Reading a nanobody's interface with SecB

A tyrosine on a strand near the C-terminus is the landmark of this site on SecB, the protein-export chaperone of Enterococcus faecalis. It shares the surface with leucines, an isoleucine and a scattering of charged side chains. Our binder is a 122-residue nanobody. Every structure and binding effect described here is a prediction, and nothing has been measured.

The target: MATITFKEYYLDKITYKENENYNQESENPLKISTNFNSDILFSKDNVLVSIEAELGDFGDEDCPFKLEVSLNGYFKYTVDKDDSNDVEQLKQLVTQNALAILYPYLRNVVSDVTLKSNRFPAYILPVMNIAELMKKKDSIKIYDIEDLKSND

The starting nanobody: QVQLVESGGGLVQPGGSLRLSCAASGRGFRIANLNFTAWFRQAPGQGLEAVATILKVRNIIYYADSVKGRFTISRDNSKNTLYLQMNSLRAEDTAVYYCAAFKFFRGGKLYWGQGTLVTVSS

A model of the two together, with the target as the first chain:
């Protein structure tokens, strides 16, 4: 089985901009779409993770802003090698755990930035299985340096 | 077009030193912006081994246990070049050394150099 160790994370990018198309006279609830993408790189026992979140859509008159956050994480993992034909499933499990560890930090950044705008209520990302959501949207890409080199 | 070109390989006696360079080129391709840069090696009949890595975050550096204390990875952002200083070389360090880089952005991209041979022999 795999054991994952979280080493650290850092913010790579934050951008916040009010939506010029926002209808200030609307009585509709604020609409803030969410879109996530992740790249995961395996290199032996190292796991580098990127999670990029895009909140909002400038084309939606009920959306008050657009916020982009890119957050990167560094993990180590160990695994007992006993079933090589399940390597992809194991990488999926390690990926799921890494994203689950990073997601609360992303939630905090989003709430802090939107709160500090002082123009709209703070937006708090919901509690959810982020990895499962992203799998359903095919928004996780997994790379292994050893496999890419070998296959080429 | 992005390229990574290694240089500095050659024949050296045990206990000697060698410095490998990896020059990066291509429009807008900057080593400072890469999330992961590393030196890998492959000895004859063996698999690929990560020798030394730099993570973008605060330039965190990892070394394989087999080279700790003897090898030093570094980079010069003004020259867009990654280095591997190899000291106290041993016969088991004989391998083809590859420079590798990875960028997280819109589908993650992995870059490899062509390799440079290091032979440690009397």
């Amino acid at each position: 089985m795999a054991t994952i160790t979280f080493k650290e994370y850092y913010l790579d990018k934050i951008t916040y901009k009010e939506n010029e198309n926002y209808n200030q006279e609307s009585e509709n609830p604020l609409k803030i779409s969410t879109n996530f993408n992740s790249d995961i790189l395996f290199s032996k026992d190292n796991v580098l993770v990127s999670i990029e979140a895009e909140l909002g859509d400038f084309g939606d008159e009920d959306c008050p802003f657009k916020l982009e956050v890119s957050l990167n994480g560094y993990f180590k993992y160990t695994v007992d090698k006993d079933d090589s034909n399940d390597v992809e499933q194991l990488k999926q499990l390690v990926t799921q755990n890494a994203l689950a560890i990073l997601y609360p930090y992303l939630r905090n950044v989003v709430s802090d930035v939107t709160l500090k705008s002082n123009r709209f209520p703070a937006y708090i990302l919901p509690v959810m299985n982020i990895a499962e959501l992203m799998k359903k949207k095919d928004s996780i890409k997994i790379y292994d340096i050893e496999d890419l080199k070998s296959n080429d | 077009q992005v390229q990574l070109v290694e240089s500095g390989g050659g024949l050296v006696q045990p206990g000697g030193s060698l410095r490998l360079s990896c020059a990066a080129s291509g429009r807008g391709f900057r080593i400072a912006n890469l999330n992961f840069t590393a030196w890998f090696r492959q000895a004859p009949g063996q698999g690929l081994e990560a020798v030394a890595t730099i993570l973008k975050v605060r330039n965190i550096i990892y070394y394989a246990d087999s080279v700790k204390g003897r090898f030093t990875i570094s980079r010069d952002n003004s020259k867009n070049t990654l280095y591997l200083q190899m000291n106290s070389l041993r016969a088991e360090d004989t391998a083809v050394y590859y420079c590798a880089a990875f960028k997280f952005f819109r589908g993650g991209k992995l870059y490899w150099g062509q390799g440079t041979l290091v032979t440690v022999s009397s």

Numbering runs sequentially along each chain, with no antibody scheme. Target residues are marked as SecB's, and all others are the nanobody's. Each mutant is built on and compared with the current lead, initially the starting design.

Q: Val57 in CDR2 rests against SecB's Glu8 and Tyr10. After p.Val57Tyr, does the nanobody bind more or less avidly?

A: Apparently neither; predicted binding is unchanged, and valine stays. The tyrosine hydrogen-bonds to SecB's Glu8 and trades its Tyr10 for Tyr74, seemingly an even exchange.

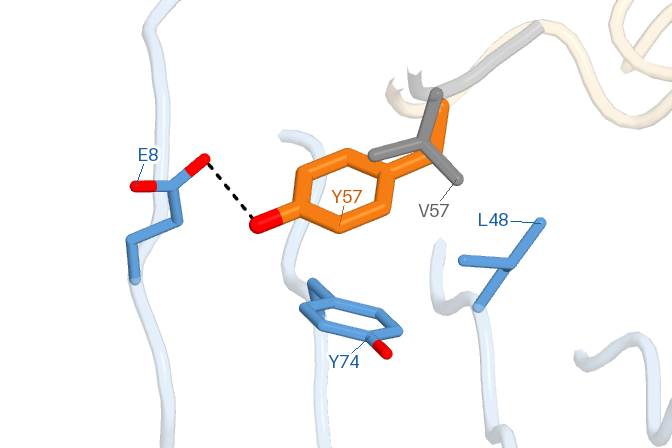
The p.Val57Tyr site, with the old binder laid onto the new pose, shows the old side chain in gray, the new in orange, and SecB's Glu8, Leu48 and Tyr74 in blue. Each close-up shows one of several predicted models, with close polar atoms joined by dashes; some don't hold up in repeat predictions, and the text doesn't count them.

Q: Arg58 forms a salt bridge with SecB's Glu8, while Phe104 in CDR3 covers SecB's Asp39, Leu41 and Leu48 through Ser50. What do p.Arg58Pro and p.Phe104Tyr do to binding?

A: They weaken predicted binding, and no reliable pose emerges. Proline may distort CDR2, or the new hydroxyl may sit badly among leucines.

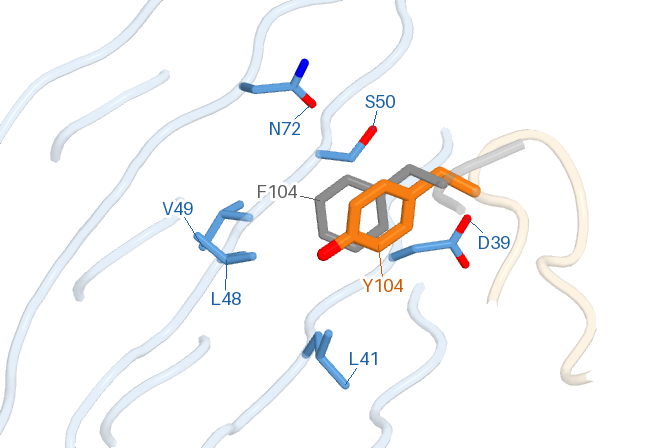
The p.Phe104Tyr site, with SecB's Asp39, Leu41, Leu48 and Ser50.

Q: In CDR3, Phe105 only grazes SecB's Asp39, and Lys109 has no lasting partner. Is the mutant with p.Phe105Gly and p.Lys109Gly worth pursuing?

A: Yes, it is predicted to bind better and becomes the current lead. The Gly105 backbone hydrogen-bonds to SecB's Asp39, Gly109 brushes SecB's Tyr143, and Tyr62 gains SecB's Tyr74 and Lys76. Shedding two little-used side chains may let the loop settle, though neither replacement can take the credit alone.

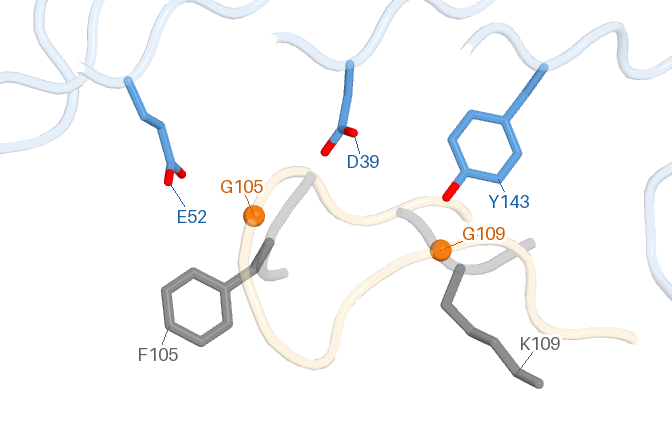
The p.Phe105Gly and p.Lys109Gly sites, with SecB's Asp39, Glu52 and Tyr143.

Q: Phe104 lies on the patch around SecB's Leu48, Gly105 bonds to SecB's Asp39, and Gly109 skims SecB's Tyr143. Are p.Phe104Tyr, p.Gly105Ser and p.Gly109Gln likely to be harmful?

A: Yes, they are predicted to be very harmful. The nanobody cannot be placed with confidence, so contacts offer no explanation. Tyrosine at 104 is again a suspect, as is the loss of glycine's backbone freedom.

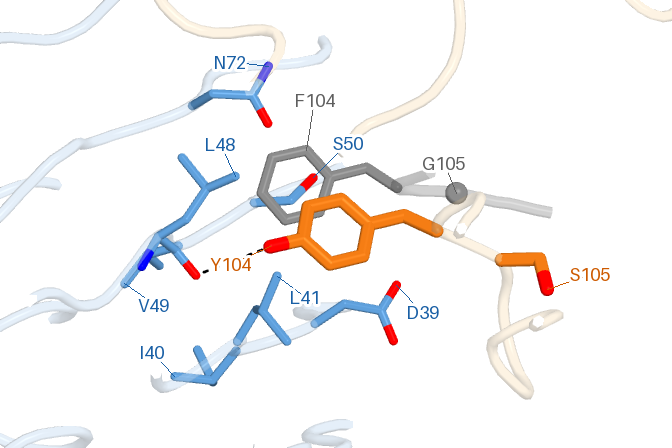
The p.Phe104Tyr and p.Gly105Ser sites, with SecB's Asp39, Leu48 and Ser50.

Q: Lys56 and Arg58 pair with SecB's Asp12 and Glu8, and Phe104 reaches from SecB's Asp39 across Leu48 to Asn72. Would you expect p.Lys56Val, p.Arg58Tyr and p.Phe104Thr to destabilise the complex?

A: Yes, the modelled complex is less stable. Both salt bridges vanish, and Thr104 touches only SecB's Asp39 and Ser50. Lost charge pairing, lost hydrophobic cover or both could be responsible.

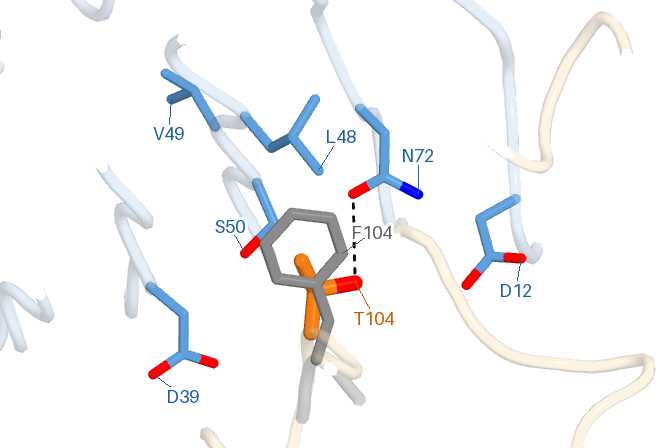
The p.Phe104Thr site, with SecB's Asp39, Leu48, Ser50 and Asn72.

Q: Phe36 in CDR1 presses on SecB's Leu41, Ser43, Leu48 and Ile145. After p.Phe36Ala, is binding more or less avid?

A: More avid, the prediction suggests, and this becomes the current lead. Alanine scarcely reaches SecB's Leu41 and Ile145, but the pose shifts, bringing Ala50 onto SecB's Glu146 and Leu55 onto SecB's Ser43 and Asn46. For all its contacts, the ring may have obstructed a better fit.

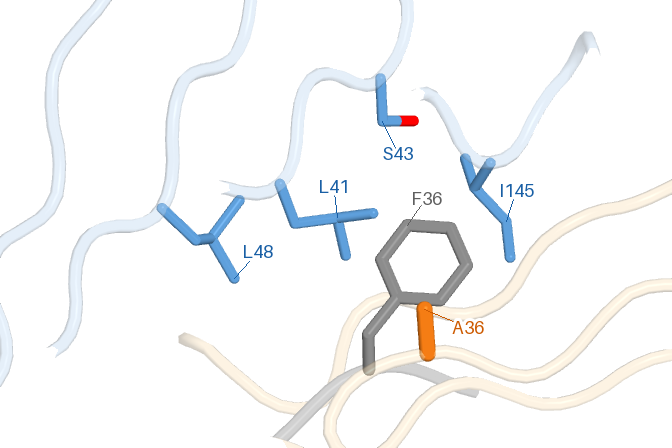
The p.Phe36Ala site, with SecB's Leu41, Ser43, Leu48 and Ile145.

Q: Leu55 now meets SecB's Ser43 and Asn46, while Tyr62 leans on SecB's Lys44 and hydrogen-bonds to that same asparagine. What do p.Leu55Glu and p.Tyr62Glu do to binding?

A: They weaken predicted binding sharply, leaving no trustworthy pose. Two carboxylates are probably poor substitutes for packing side chains beside an already acidic surface.

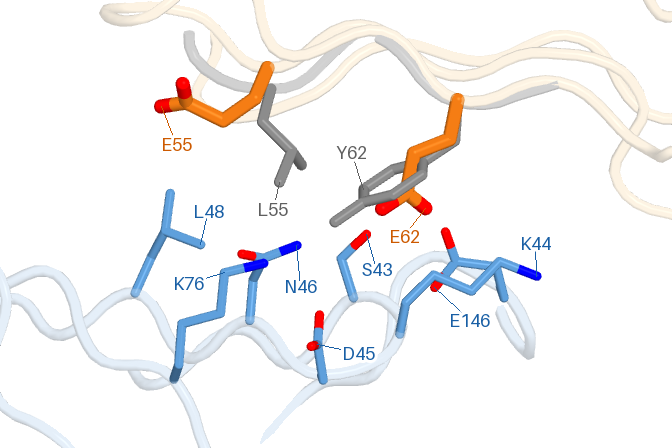
The p.Leu55Glu and p.Tyr62Glu mutant laid onto the earlier pose, with SecB's Ser43, Lys44, Asp45, Asn46 and Glu146.

Q: Phe104 spans SecB's Asp39, Leu41, Leu48 through Ser50, and Asn72. Is p.Phe104Leu worth pursuing?

A: Not for predicted binding, which is unchanged, so the current lead stands. Leucine keeps SecB's Asp39, Leu48 and Ser50, suggesting that this patch can be covered without an aromatic ring.

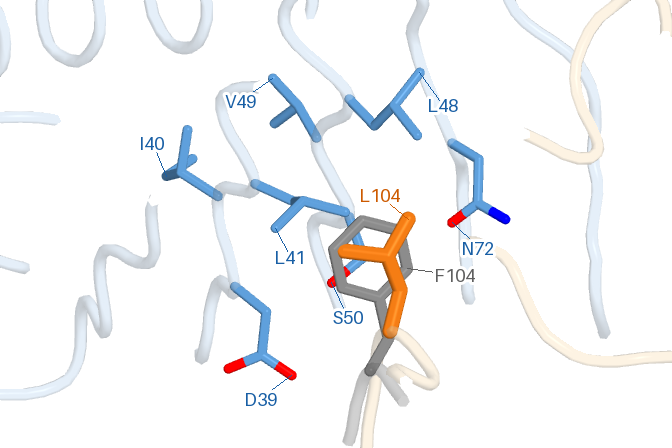
The p.Phe104Leu site, with SecB's Asp39, Leu41, Leu48 and Ser50.

Q: Ile60 sits against SecB's Tyr74, and Gly109 has no stable contact. Are p.Ile60Tyr and p.Gly109Tyr likely to be harmful?

A: Yes, the predicted harm is large. Tyr60 only skims SecB's Asn46, Tyr74 and Lys76, and Tyr109 finds no partner. Looser CDR2 packing or a constrained CDR3 may outweigh the hydrogen bonds gained elsewhere.

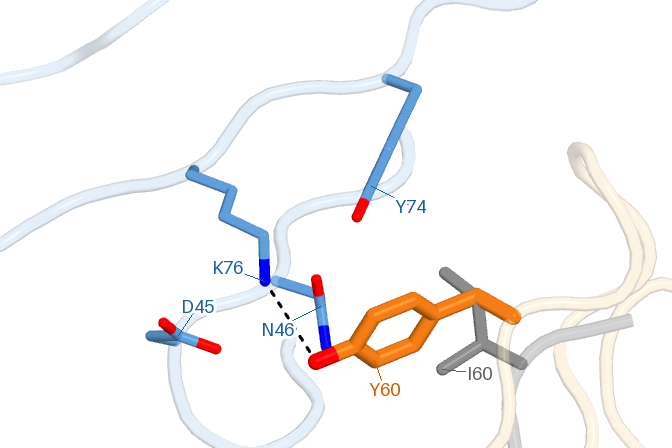
The p.Ile60Tyr site, with SecB's Asn46, Tyr74 and Lys76.

Q: Phe102 in CDR3 touches SecB's Leu41 and Tyr143, the landmark tyrosine. Would you expect p.Phe102Ile to destabilise the complex?

A: No, the modelled complex is stabilised, and this becomes the current lead. Isoleucine holds SecB's Tyr143 and Leu148, while Phe104 also reaches that tyrosine. A compact, branched side chain may help the two share it.

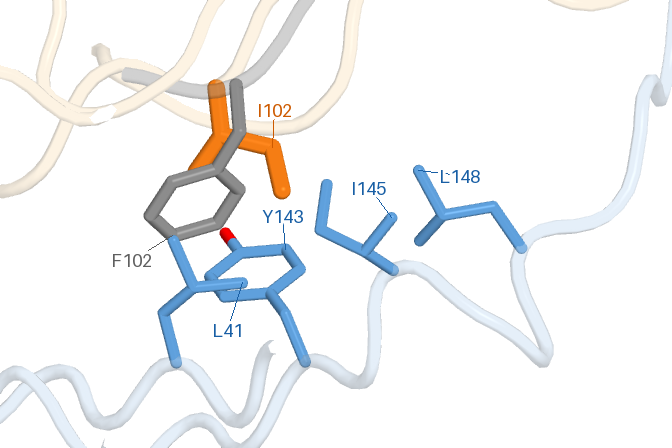
The p.Phe102Ile site, with SecB's Leu41, Tyr143, Ile145 and Leu148.

Q: Leu110 in CDR3 lies against SecB's Leu148. After p.Leu110Glu, is binding more or less avid?

A: Apparently neither; computed binding is level, and leucine stays. Glutamate keeps the contact, perhaps using its methylene groups while its charge remains in water.

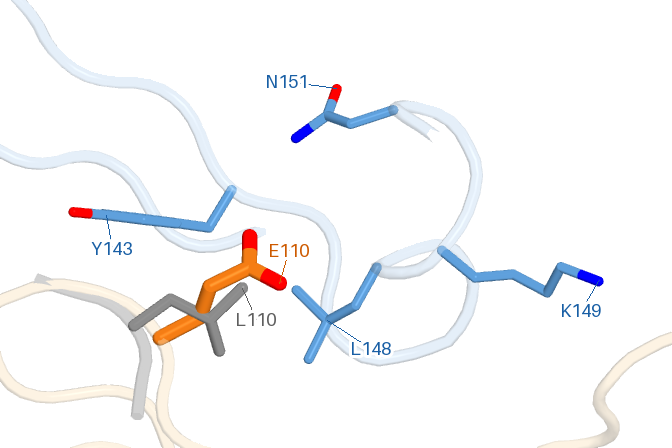
The p.Leu110Glu site, with SecB's Tyr143, Leu148 and Lys149.

Q: Leu55 contacts SecB's Ser43, Asn46 and Leu48. What does p.Leu55Ile do to binding?

A: Nothing notable; predicted binding holds steady, and the replacement is set aside. Isoleucine keeps the first two partners and loses the third, so similar size and hydrophobicity seem sufficient.

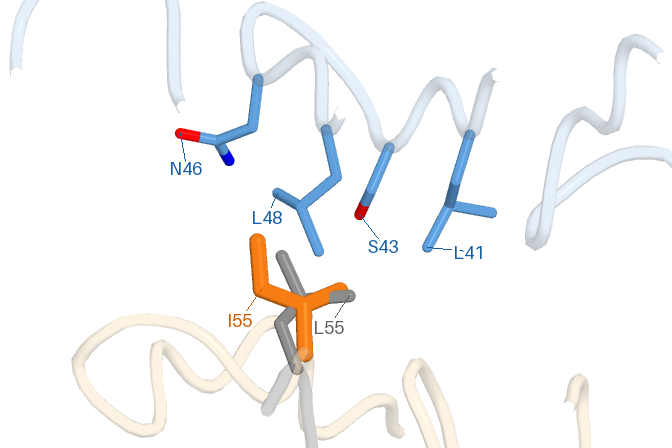
The p.Leu55Ile site, with SecB's Ser43, Asn46 and Leu48.

Q: Arg58 engages SecB's Glu8 and Tyr74, Tyr62 holds SecB's Lys44 through Asn46, and Gly109 grazes SecB's Lys141 and Tyr143. Is the mutant with p.Arg58Leu, p.Tyr62Ile and p.Gly109Tyr worth pursuing?

A: No, it is predicted to bind worse. Leu58 touches SecB's Glu8 without a salt bridge, Ile62 keeps only SecB's Lys44 and loses the hydrogen bonds, and Tyr109 hardly engages. Any of these may matter, and a new salt bridge from Asp65 to SecB's Lys44 apparently fails to compensate.

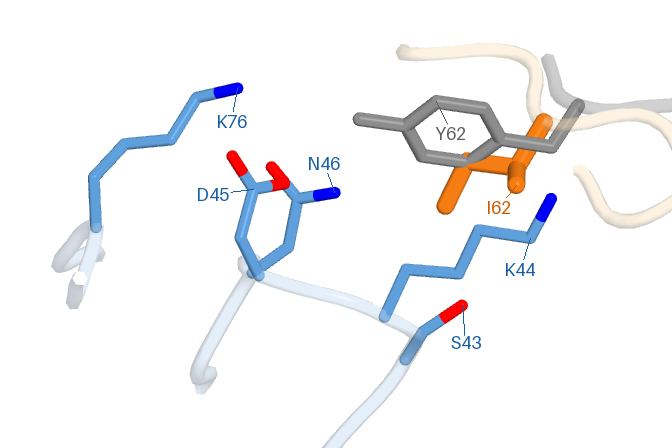
The p.Tyr62Ile site, with SecB's Lys44, Asp45 and Asn46.

Q: Thr53 in CDR2 just reaches SecB's Ser43 and Ile145. Is p.Thr53Ile likely to be harmful?

A: No, it is predicted to be neutral, and threonine stays. Isoleucine settles against SecB's Ile145 and Glu146, but Tyr62 loses some of its contacts, which may cancel the gain.

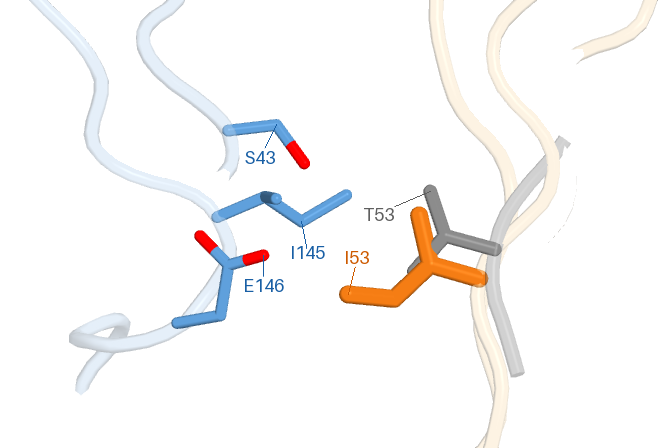
The p.Thr53Ile site, with SecB's Ser43, Ile145 and Glu146.

Q: Leu55 still sits among SecB's Ser43, Asn46 and Leu48. Would you expect p.Leu55Tyr to destabilise the complex?

A: Yes, the modelled complex is far less stable. Tyrosine touches SecB's Leu41 and Leu48 and hydrogen-bonds to its Ser43, so the contacts do not readily explain the drop. Since isoleucine is tolerated, the ring may be too bulky.

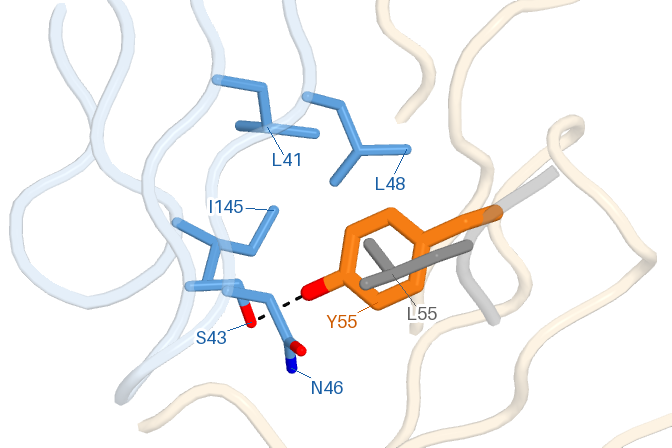
The p.Leu55Tyr site, with SecB's Leu41, Ser43, Asn46 and Leu48.

Q: Val57 rests on SecB's Leu48 and Tyr74, and Ile102 on SecB's Tyr143 and Leu148. After p.Val57Phe and p.Ile102Val, is binding more or less avid?

A: Predicted binding looks unchanged, and neither is kept. Phe57 adds SecB's Glu8 and Tyr10, while Val102 retains both partners. Each position seems to allow some variation in size, though opposing effects could be cancelling.

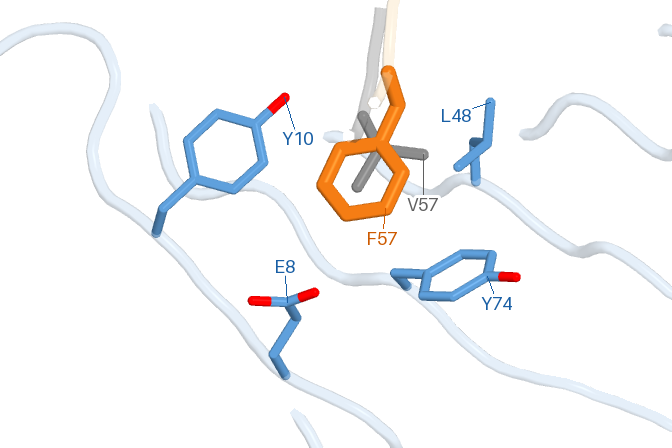
The p.Val57Phe site, with SecB's Glu8, Tyr10, Leu48 and Tyr74.

Q: Ile102 meets SecB's Tyr143 and Leu148, Gly105 bonds to SecB's Asp39, and Gly109 brushes SecB's Lys141 and Tyr143. What do p.Ile102Leu, p.Gly105Asp and p.Gly109Phe do to binding?

A: They greatly weaken predicted binding. Leu102 swaps SecB's Leu148 for its Leu41, Asp105 loses the backbone bond and lands near SecB's Glu52, and Phe109 has no lasting partner. Repulsion between the acids is plausible, but the three effects cannot be separated.

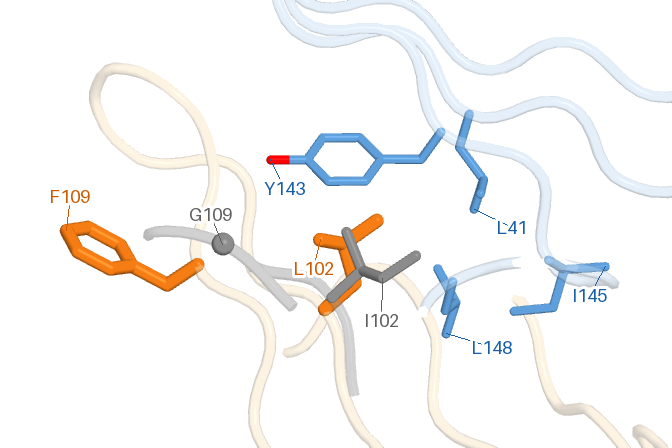
The p.Ile102Leu and p.Gly109Phe sites, with SecB's Leu41, Tyr143 and Leu148.

Q: Arg58 engages SecB's Glu8 and Tyr74, Tyr62 holds SecB's Lys44 through Asn46, and Phe104 covers SecB's Asp39, Leu41, Leu48, Ser50 and Tyr143. Is the mutant with p.Arg58Asn, p.Tyr62Trp and p.Phe104Leu worth pursuing?

A: Yes, it is predicted to bind better and becomes the current lead. Asn58 gives up the salt bridge, Trp62 spans SecB's Lys44 and Glu146, and Leu104 keeps the ring's partners. Ala36 and Ala38 also close on SecB's Ile145. Leucine alone was neutral in an earlier lead, so the broad tryptophan ring is a tempting explanation, although no mutant isolates it.

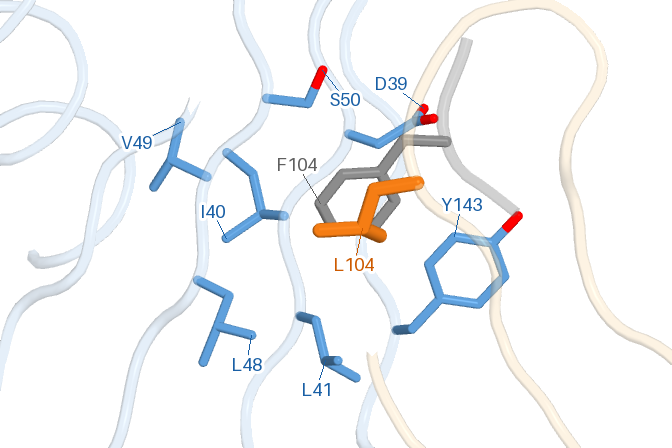
The p.Phe104Leu site, with SecB's Asp39, Leu41, Leu48, Ser50 and Tyr143.

That mutant is the best overall, and is predicted to bind far better than the start. It carries p.Phe36Ala, p.Arg58Asn, p.Tyr62Trp, p.Phe102Ile, p.Phe104Leu, p.Phe105Gly and p.Lys109Gly.

Its sequence: QVQLVESGGGLVQPGGSLRLSCAASGRGFRIANLNATAWFRQAPGQGLEAVATILKVNNIIWYADSVKGRFTISRDNSKNTLYLQMNSLRAEDTAVYYCAAIKLGRGGGLYWGQGTLVTVSS

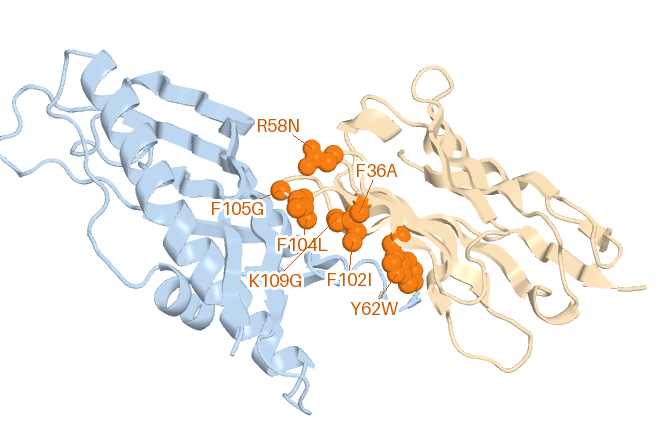
The whole final complex, with SecB in pale blue, the nanobody in pale orange, and side chains that differ from the start as orange spheres.

What does SecB want from a binder? In CDR3, the predictions favor hydrophobic side chains on a flexible loop: isoleucine, or perhaps valine, at 102 against SecB's Tyr143, and leucine or phenylalanine at 104 over SecB's Leu41 and Leu48. They favor glycine at 109 and at 105, whose backbone bonds to SecB's Asp39. In the final model, Arg106 pairs with SecB's Glu52, Glu54 and Glu68 despite lying near its Lys13, and framework residues Phe40 and Trp112 meet SecB's Leu148, though no mutant tests those three nanobody positions.

Elsewhere, the predictions favor a small residue at 36 beside SecB's Ile145, leucine or isoleucine at 55 beside SecB's Ser43, and probably an aromatic at 62 along SecB's Lys44. Positions 53, 57 and 110 look tolerant, and the salt bridge from 58 appears dispensable.

The clearest thing to avoid is tyrosine at 55. Less certainly, because these replacements come only in combinations, the predictions also disfavor acids at 55, 62 and 105, tyrosine at 60, hydroxyl-bearing side chains at 104, and large residues at 109.